The site on this NUDIX domain-containing protein from Actinomycetes posed a mixed chemical problem. It combined a cluster of glutamates, whose charges are costly to bury without partners, with aromatic and aliphatic side chains on nearby strands and loops.

Target sequence: MATYDVALVLLVDRVGAVLMQHRDDSTPVSPNQWSLPGGHVEPGESPEQAAHRELLEETGLTAGELHLLWSGPRPYEADFPHTVTVHVFHGATTARQEDVVLGEGQAMVFVPREKVFDRELAASTALVLSMI

Starting binder, a 67-residue minibinder: MDEAEYERVARLVLRKAGRKARRRLEREGASPEEIERELREKLAQRRERVREEYEEGGDNAYILLEV

All complexes described here were modeled, so both the structures and the binding outcomes were predictions rather than measurements. Each candidate carried replacements in the binder and was compared with the incumbent, the best design up to that point.

## Candidate 1

Glu53→Ala and Glu56→Val changed the second helix. Glu53 had hydrogen-bonded to target Tyr4, while Glu56 had no steady partner. The pair was predicted to destabilize the complex, and no reliable pose emerged. Losing the hydrogen bond may have contributed.

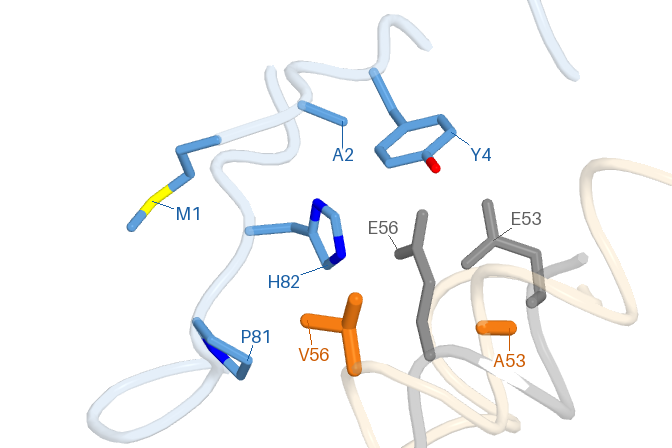
Glu53→Ala and Glu56→Val near target Tyr4 and His82, with old side chains gray, new ones orange and target residues blue. In every panel, a dashed line is a polar contact in that particular model; the text goes by what most predictions agree on, which may be fewer bonds.

## Candidate 2

Asp59→Asn neutralized a loop residue that only grazed target His82. Predicted binding was reduced and the binder's placement became uncertain, which so slight a contact did not explain.

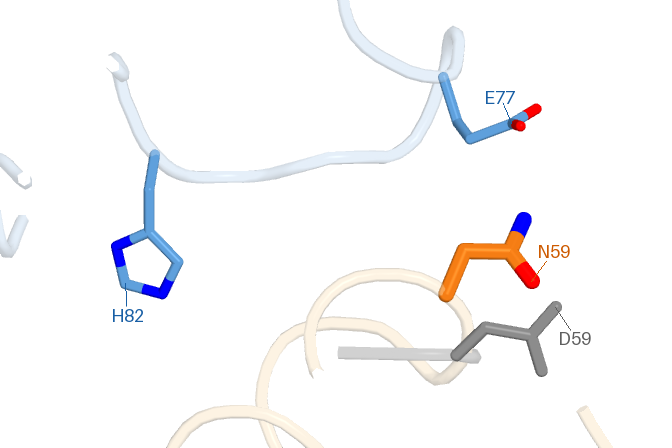
Asp59→Asn near target Glu77 and His82.

## Candidate 3

Arg8→Lys and Lys42→Arg exchanged basic side chains. Arg8 had hydrogen-bonded to the backbone of target Ser26, and Lys42 had paired with target Glu42. Predicted binding was reduced, without a dependable pose. Both charges survived, so reach or hydrogen-bond geometry may have mattered.

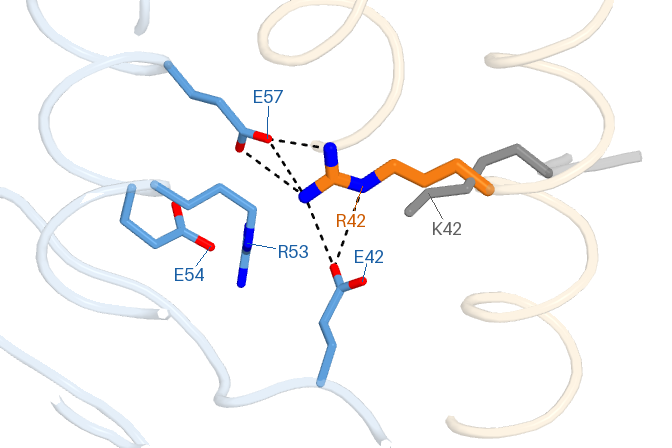
Lys42→Arg near target Glu42, Glu54 and Glu57.

## Candidate 4

This candidate combined Arg19→Lys, Tyr62→Phe, Leu64→Phe and Leu65→Trp. Arg19 had engaged target Gly103 and Glu104. In the third helix, Leu64 had rested on target Tyr4, and Tyr62 and Leu65 on target Pro28 and Val29. The set was predicted to destabilize the complex. With no settled pose, no single replacement could be blamed.

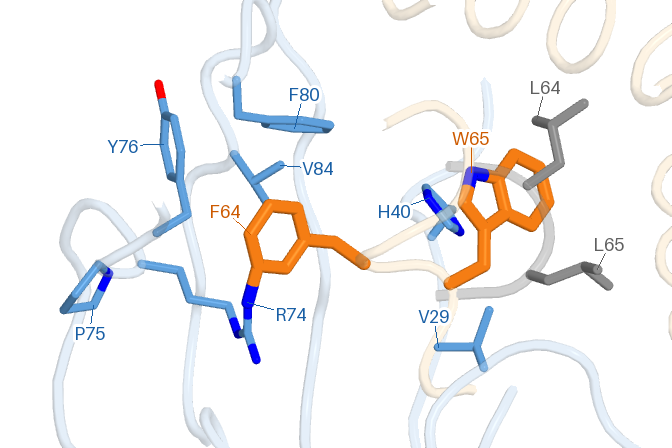
Leu65→Trp and Leu64→Phe near target Val29, His40 and Phe80.

## Candidate 5

Arg23→Gln came with Ile63→Ser, Glu66→Thr and Val67→Gln. Binder Arg23 had barely reached the target. The others had contacted target Tyr4 and His82, Arg74 and Phe80, and Val6, respectively. Predicted binding was reduced and the pose was unresolved, plausibly because the C-terminal segment lost nonpolar surface.

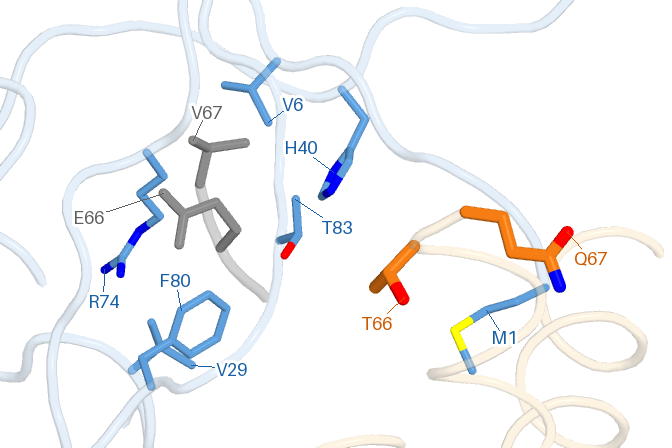
Val67→Gln and Glu66→Thr, overlaid on the incumbent's pose near target Val6, Arg74 and Phe80.

## Candidate 6

Arg46→Lys, Asp59→Gly, Leu64→Asn and Glu66→Ile were made together. Arg46 and Glu66 had formed salt bridges with target Glu42 and Arg74, Leu64 had met target Tyr4, and Asp59 lay at the fringe. The combination was predicted to destabilize the complex and gave no trustworthy pose. Putting a polar amide beside Tyr4 was one possible cause.

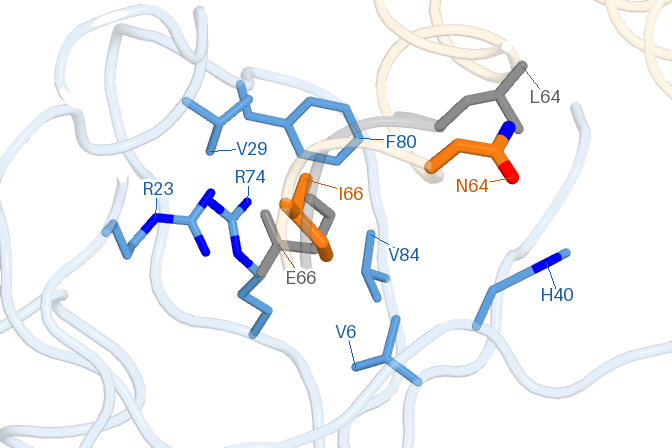
Glu66→Ile and Leu64→Asn near target His40, Arg74 and Phe80.

## Candidate 7

Leu64→Phe was tested alone, at the residue lying against target Tyr4. Predicted binding was greatly improved, and this became the incumbent. Phe64 kept that contact, while binder Glu53 gained a hydrogen bond to target His82 and binder Tyr62 reached target Phe80. The broader ring probably seated the helix better against the tyrosine, a benefit that candidate 4's other replacements had apparently masked.

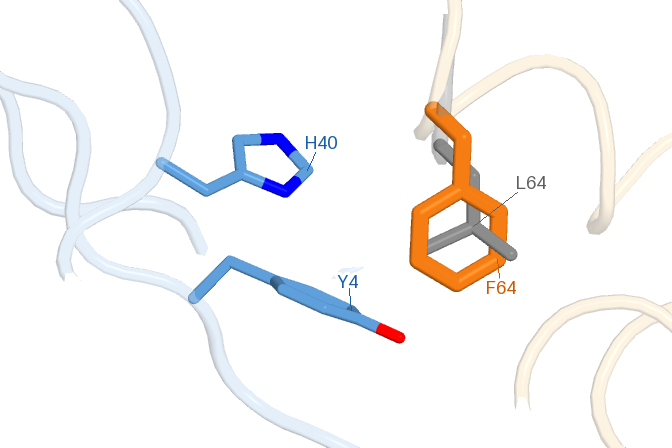
Leu64→Phe beside target Tyr4 and His40.

## Candidate 8

Phe64→Leu restored the original neighbor of target Tyr4, and Leu65→Trp enlarged the residue on target Pro28 and Val29. The pair was predicted to destabilize the complex severely, leaving no clear pose. The reversion gave up the previous gain, and tryptophan may also have fitted poorly.

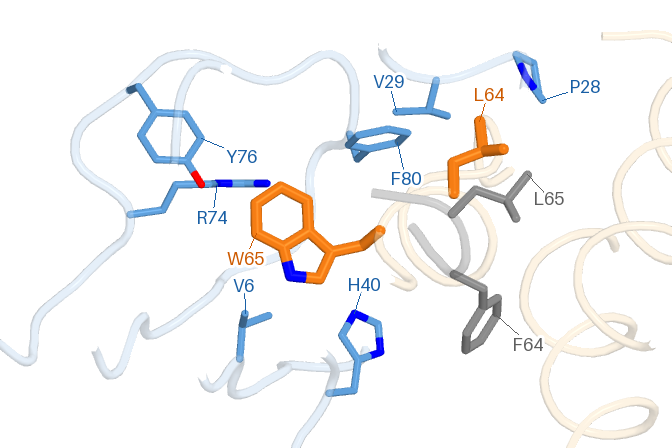
Leu65→Trp and Phe64→Leu, overlaid on the incumbent's pose near target Pro28, Val29 and His40.

## Candidate 9

Arg19→Leu and Lys20→Ile removed two charges from the first helix. Arg19 had only brushed target Gly103 in the incumbent, whereas Lys20 had bridged target Glu54 and Glu58. Predicted binding was sharply reduced. No pose was secure, but hydrocarbon side chains would likely have left those carboxylates uncompensated.

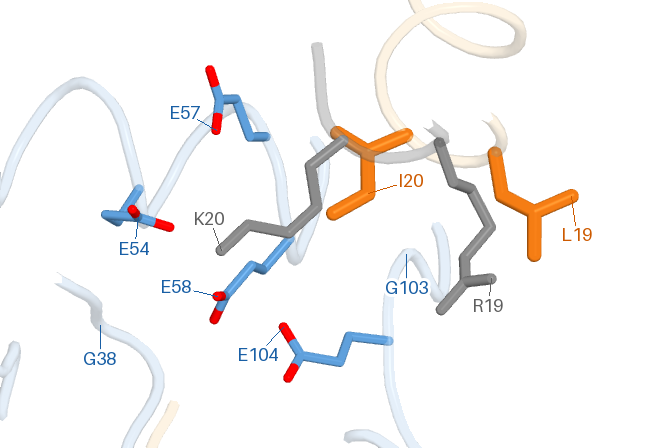
Lys20→Ile and Arg19→Leu near target Glu54, Glu58 and Glu104.

## Candidate 10

Ile63→Ser shortened a residue packed against target Tyr4 and His82. This alone was predicted to destabilize the complex strongly, and the model could not place the binder reliably. A small hydroxyl side chain presumably could not cover those rings as isoleucine had.

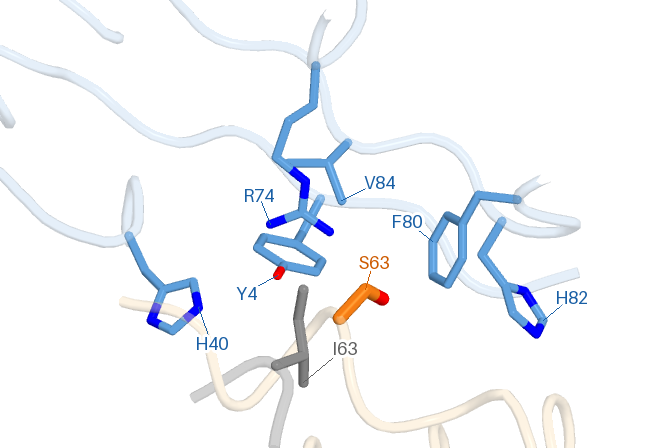
Ile63→Ser near target Tyr4, His82 and Val84.

## Candidate 11

Leu65→Met altered a residue that touched target Pro28 and Val29 and whose backbone hydrogen-bonded to target Arg23. Despite the similar size, predicted binding was greatly reduced and the pose became doubtful. Since both designs with tryptophan here had also lost, leucine's compact, branched shape may have mattered more than hydrophobicity alone.

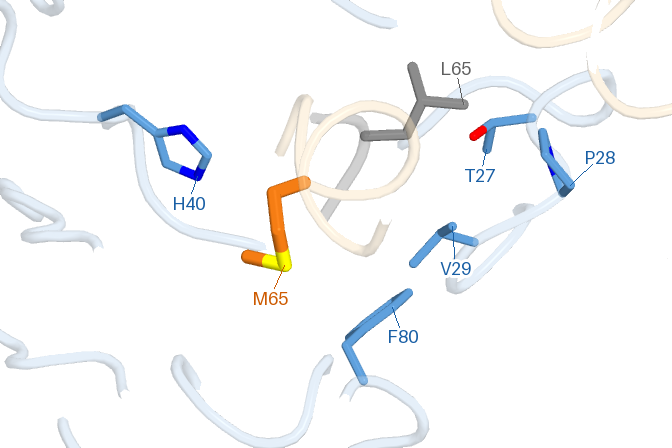
Leu65→Met, overlaid on the incumbent's pose near target Pro28 and Val29.

## Candidate 12

Arg23→Gln was paired with Asp59→Asn. In the incumbent, binder Arg23 had lain against target Val101, and Asp59 had skimmed target Phe80. The pair was predicted to stabilize the complex substantially and was carried forward. Gln23 hydrogen-bonded to the backbone of target Leu56, Glu57 and Val101, while Asn59 stayed peripheral. The shorter amide, able both to donate and to accept hydrogen bonds, seemed the likelier contributor, though it was not tested alone.

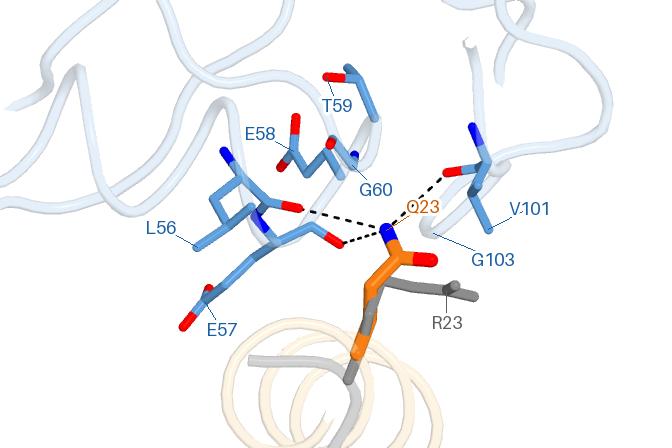
Arg23→Gln near target Leu56, Glu57 and Val101.

## Candidate 13

Lys16→Val, Lys20→His, Glu53→Ser and Phe64→Ile came together. Both lysines had paired with target Glu104, and Lys20 also with target Glu54 and Glu58. Glu53 had hydrogen-bonded to target Tyr4 and His82, and Phe64 had touched target Tyr4 and His40. Predicted binding was heavily reduced, with no credible pose. Salt bridges and aromatic packing were removed at once, so their effects could not be separated.

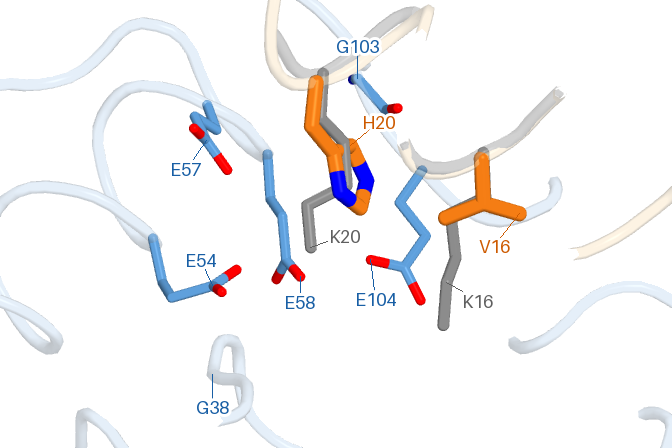
Lys20→His and Lys16→Val, overlaid on the incumbent's pose near target Glu54, Glu58 and Glu104.

## Candidate 14

The replacements were Lys16→Arg, Arg27→Ile, Gln45→Trp and Arg46→Tyr. Lys16 and Arg46 had paired with target Glu104 and Glu42, Arg27 had contacted target Leu56 and Gly60, and Gln45 had no steady partner. Predicted binding was improved, and all four entered the incumbent.

Arg16 switched to target Asp24, although this put it near the like charge of target Arg23. Ile27 lay on target Leu56, Trp45 covered target Pro43, and Tyr46 both packed against and hydrogen-bonded to target Glu42. Added nonpolar contact may have helped, but no replacement was isolated.

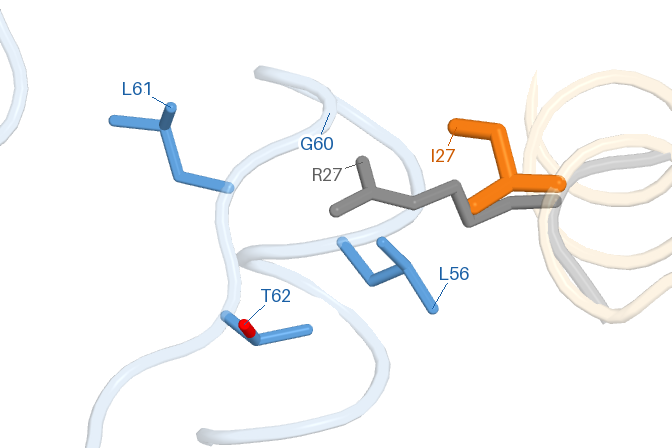
Arg27→Ile near target Leu56 and Gly60.

## Candidate 15

Asn59→Asp returned a charge to the loop residue that now touched target Asp79. Predicted binding was essentially unchanged, and the incumbent stayed. Asp59 only grazed target Phe80. This indifference supported Gln23 as the main source of candidate 12's gain, although it left candidate 2's loss unexplained.

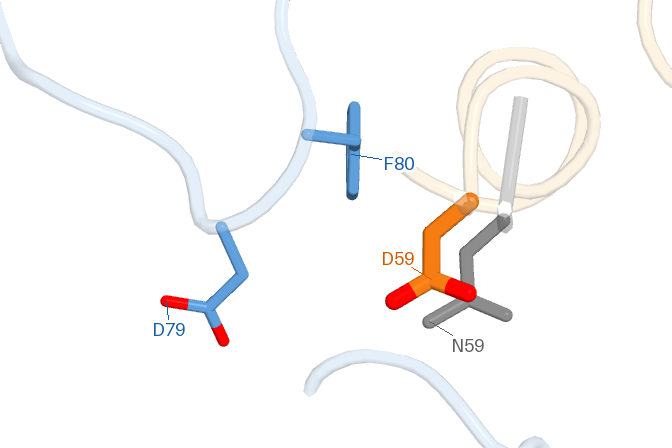
Asn59→Asp near target Asp79 and Phe80.

## Candidate 16

Lys20→Tyr replaced the residue bridging target Glu54, Glu58 and Glu104. It was predicted to destabilize the complex. Tyr20 still packed among the glutamates and hydrogen-bonded to the backbone of target Glu104, but the salt bridges vanished, and binder Gln23 lost target Val101. As the losing designs with isoleucine and histidine had hinted, this position probably needed a positive charge.

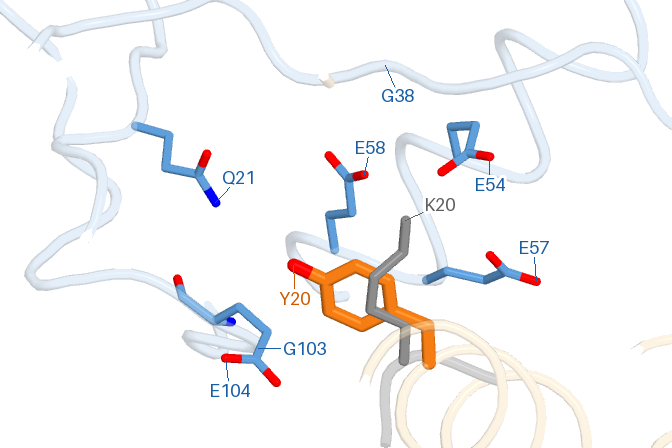
Lys20→Tyr among target Glu54, Glu58 and Glu104.

## Candidate 17

Glu66→Gln and Val67→Ala changed the C-terminus. Glu66 had formed a salt bridge with target Arg74, and Val67 had touched target Val6 and Gly39. Predicted binding was about the same, so neither was kept. Gln66 still packed against target Arg74 and Phe80, while the backbone of Ala67 hydrogen-bonded to target Arg74 and Ser124, perhaps offsetting the lost ion pair.

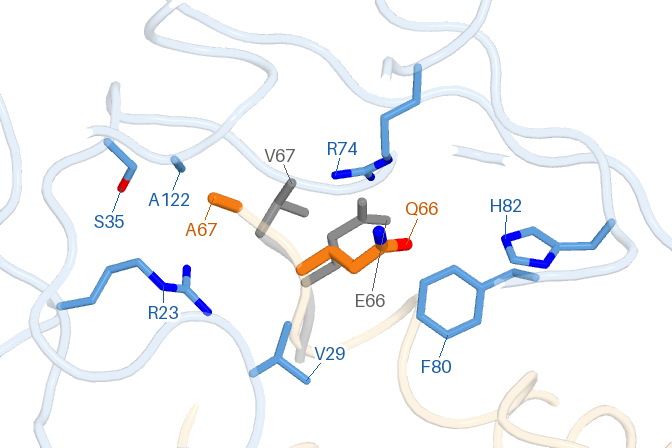
Glu66→Gln and Val67→Ala near target Arg23, Arg74 and Phe80.

## The final design

Candidate 14 was the best overall, with a confidently modeled interface and predicted binding greatly improved over the start. It carried Lys16→Arg, Arg23→Gln, Arg27→Ile, Gln45→Trp, Arg46→Tyr, Asp59→Asn and Leu64→Phe.

Final sequence: MDEAEYERVARLVLRRAGRKARQRLEIEGASPEEIERELREKLAWYRERVREEYEEGGNNAYIFLEV

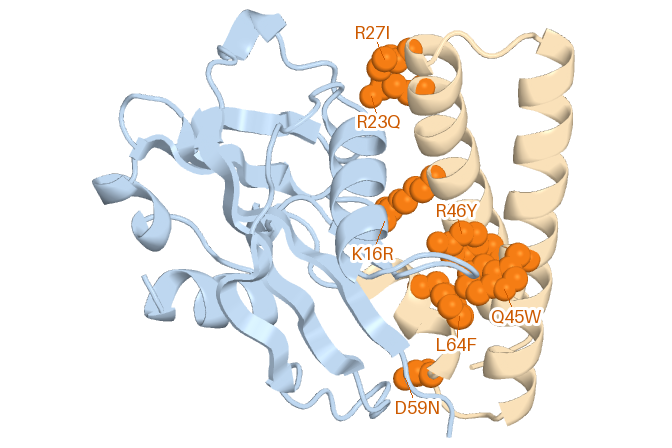
The final complex, with the target pale blue, the binder pale orange and side chains that differ from the start as orange spheres.

## What the target favored

The predictions favored a binder that served two different surfaces. On the acidic side, binder position 20 did best as a lysine among target Glu54, Glu58 and Glu104, with glutamine at 23 bonding to the nearby target backbone. On the nonpolar side, the models favored isoleucine at 63 and phenylalanine at 64 against target Tyr4, and leucine at 65 against target Pro28 and Val29. Binder Glu53 added hydrogen bonds to target Tyr4 and His82.

Around these anchors, binder Arg16, Ile27, Trp45 and Tyr46 were favored as a group. In the final background, position 59 accepted either asparagine or aspartate, and positions 66 and 67 tolerated glutamine and alanine together. The predictions argued against removing the charge at 20, putting a small polar residue at 63, or assuming that another hydrophobic side chain could stand in for leucine at 65.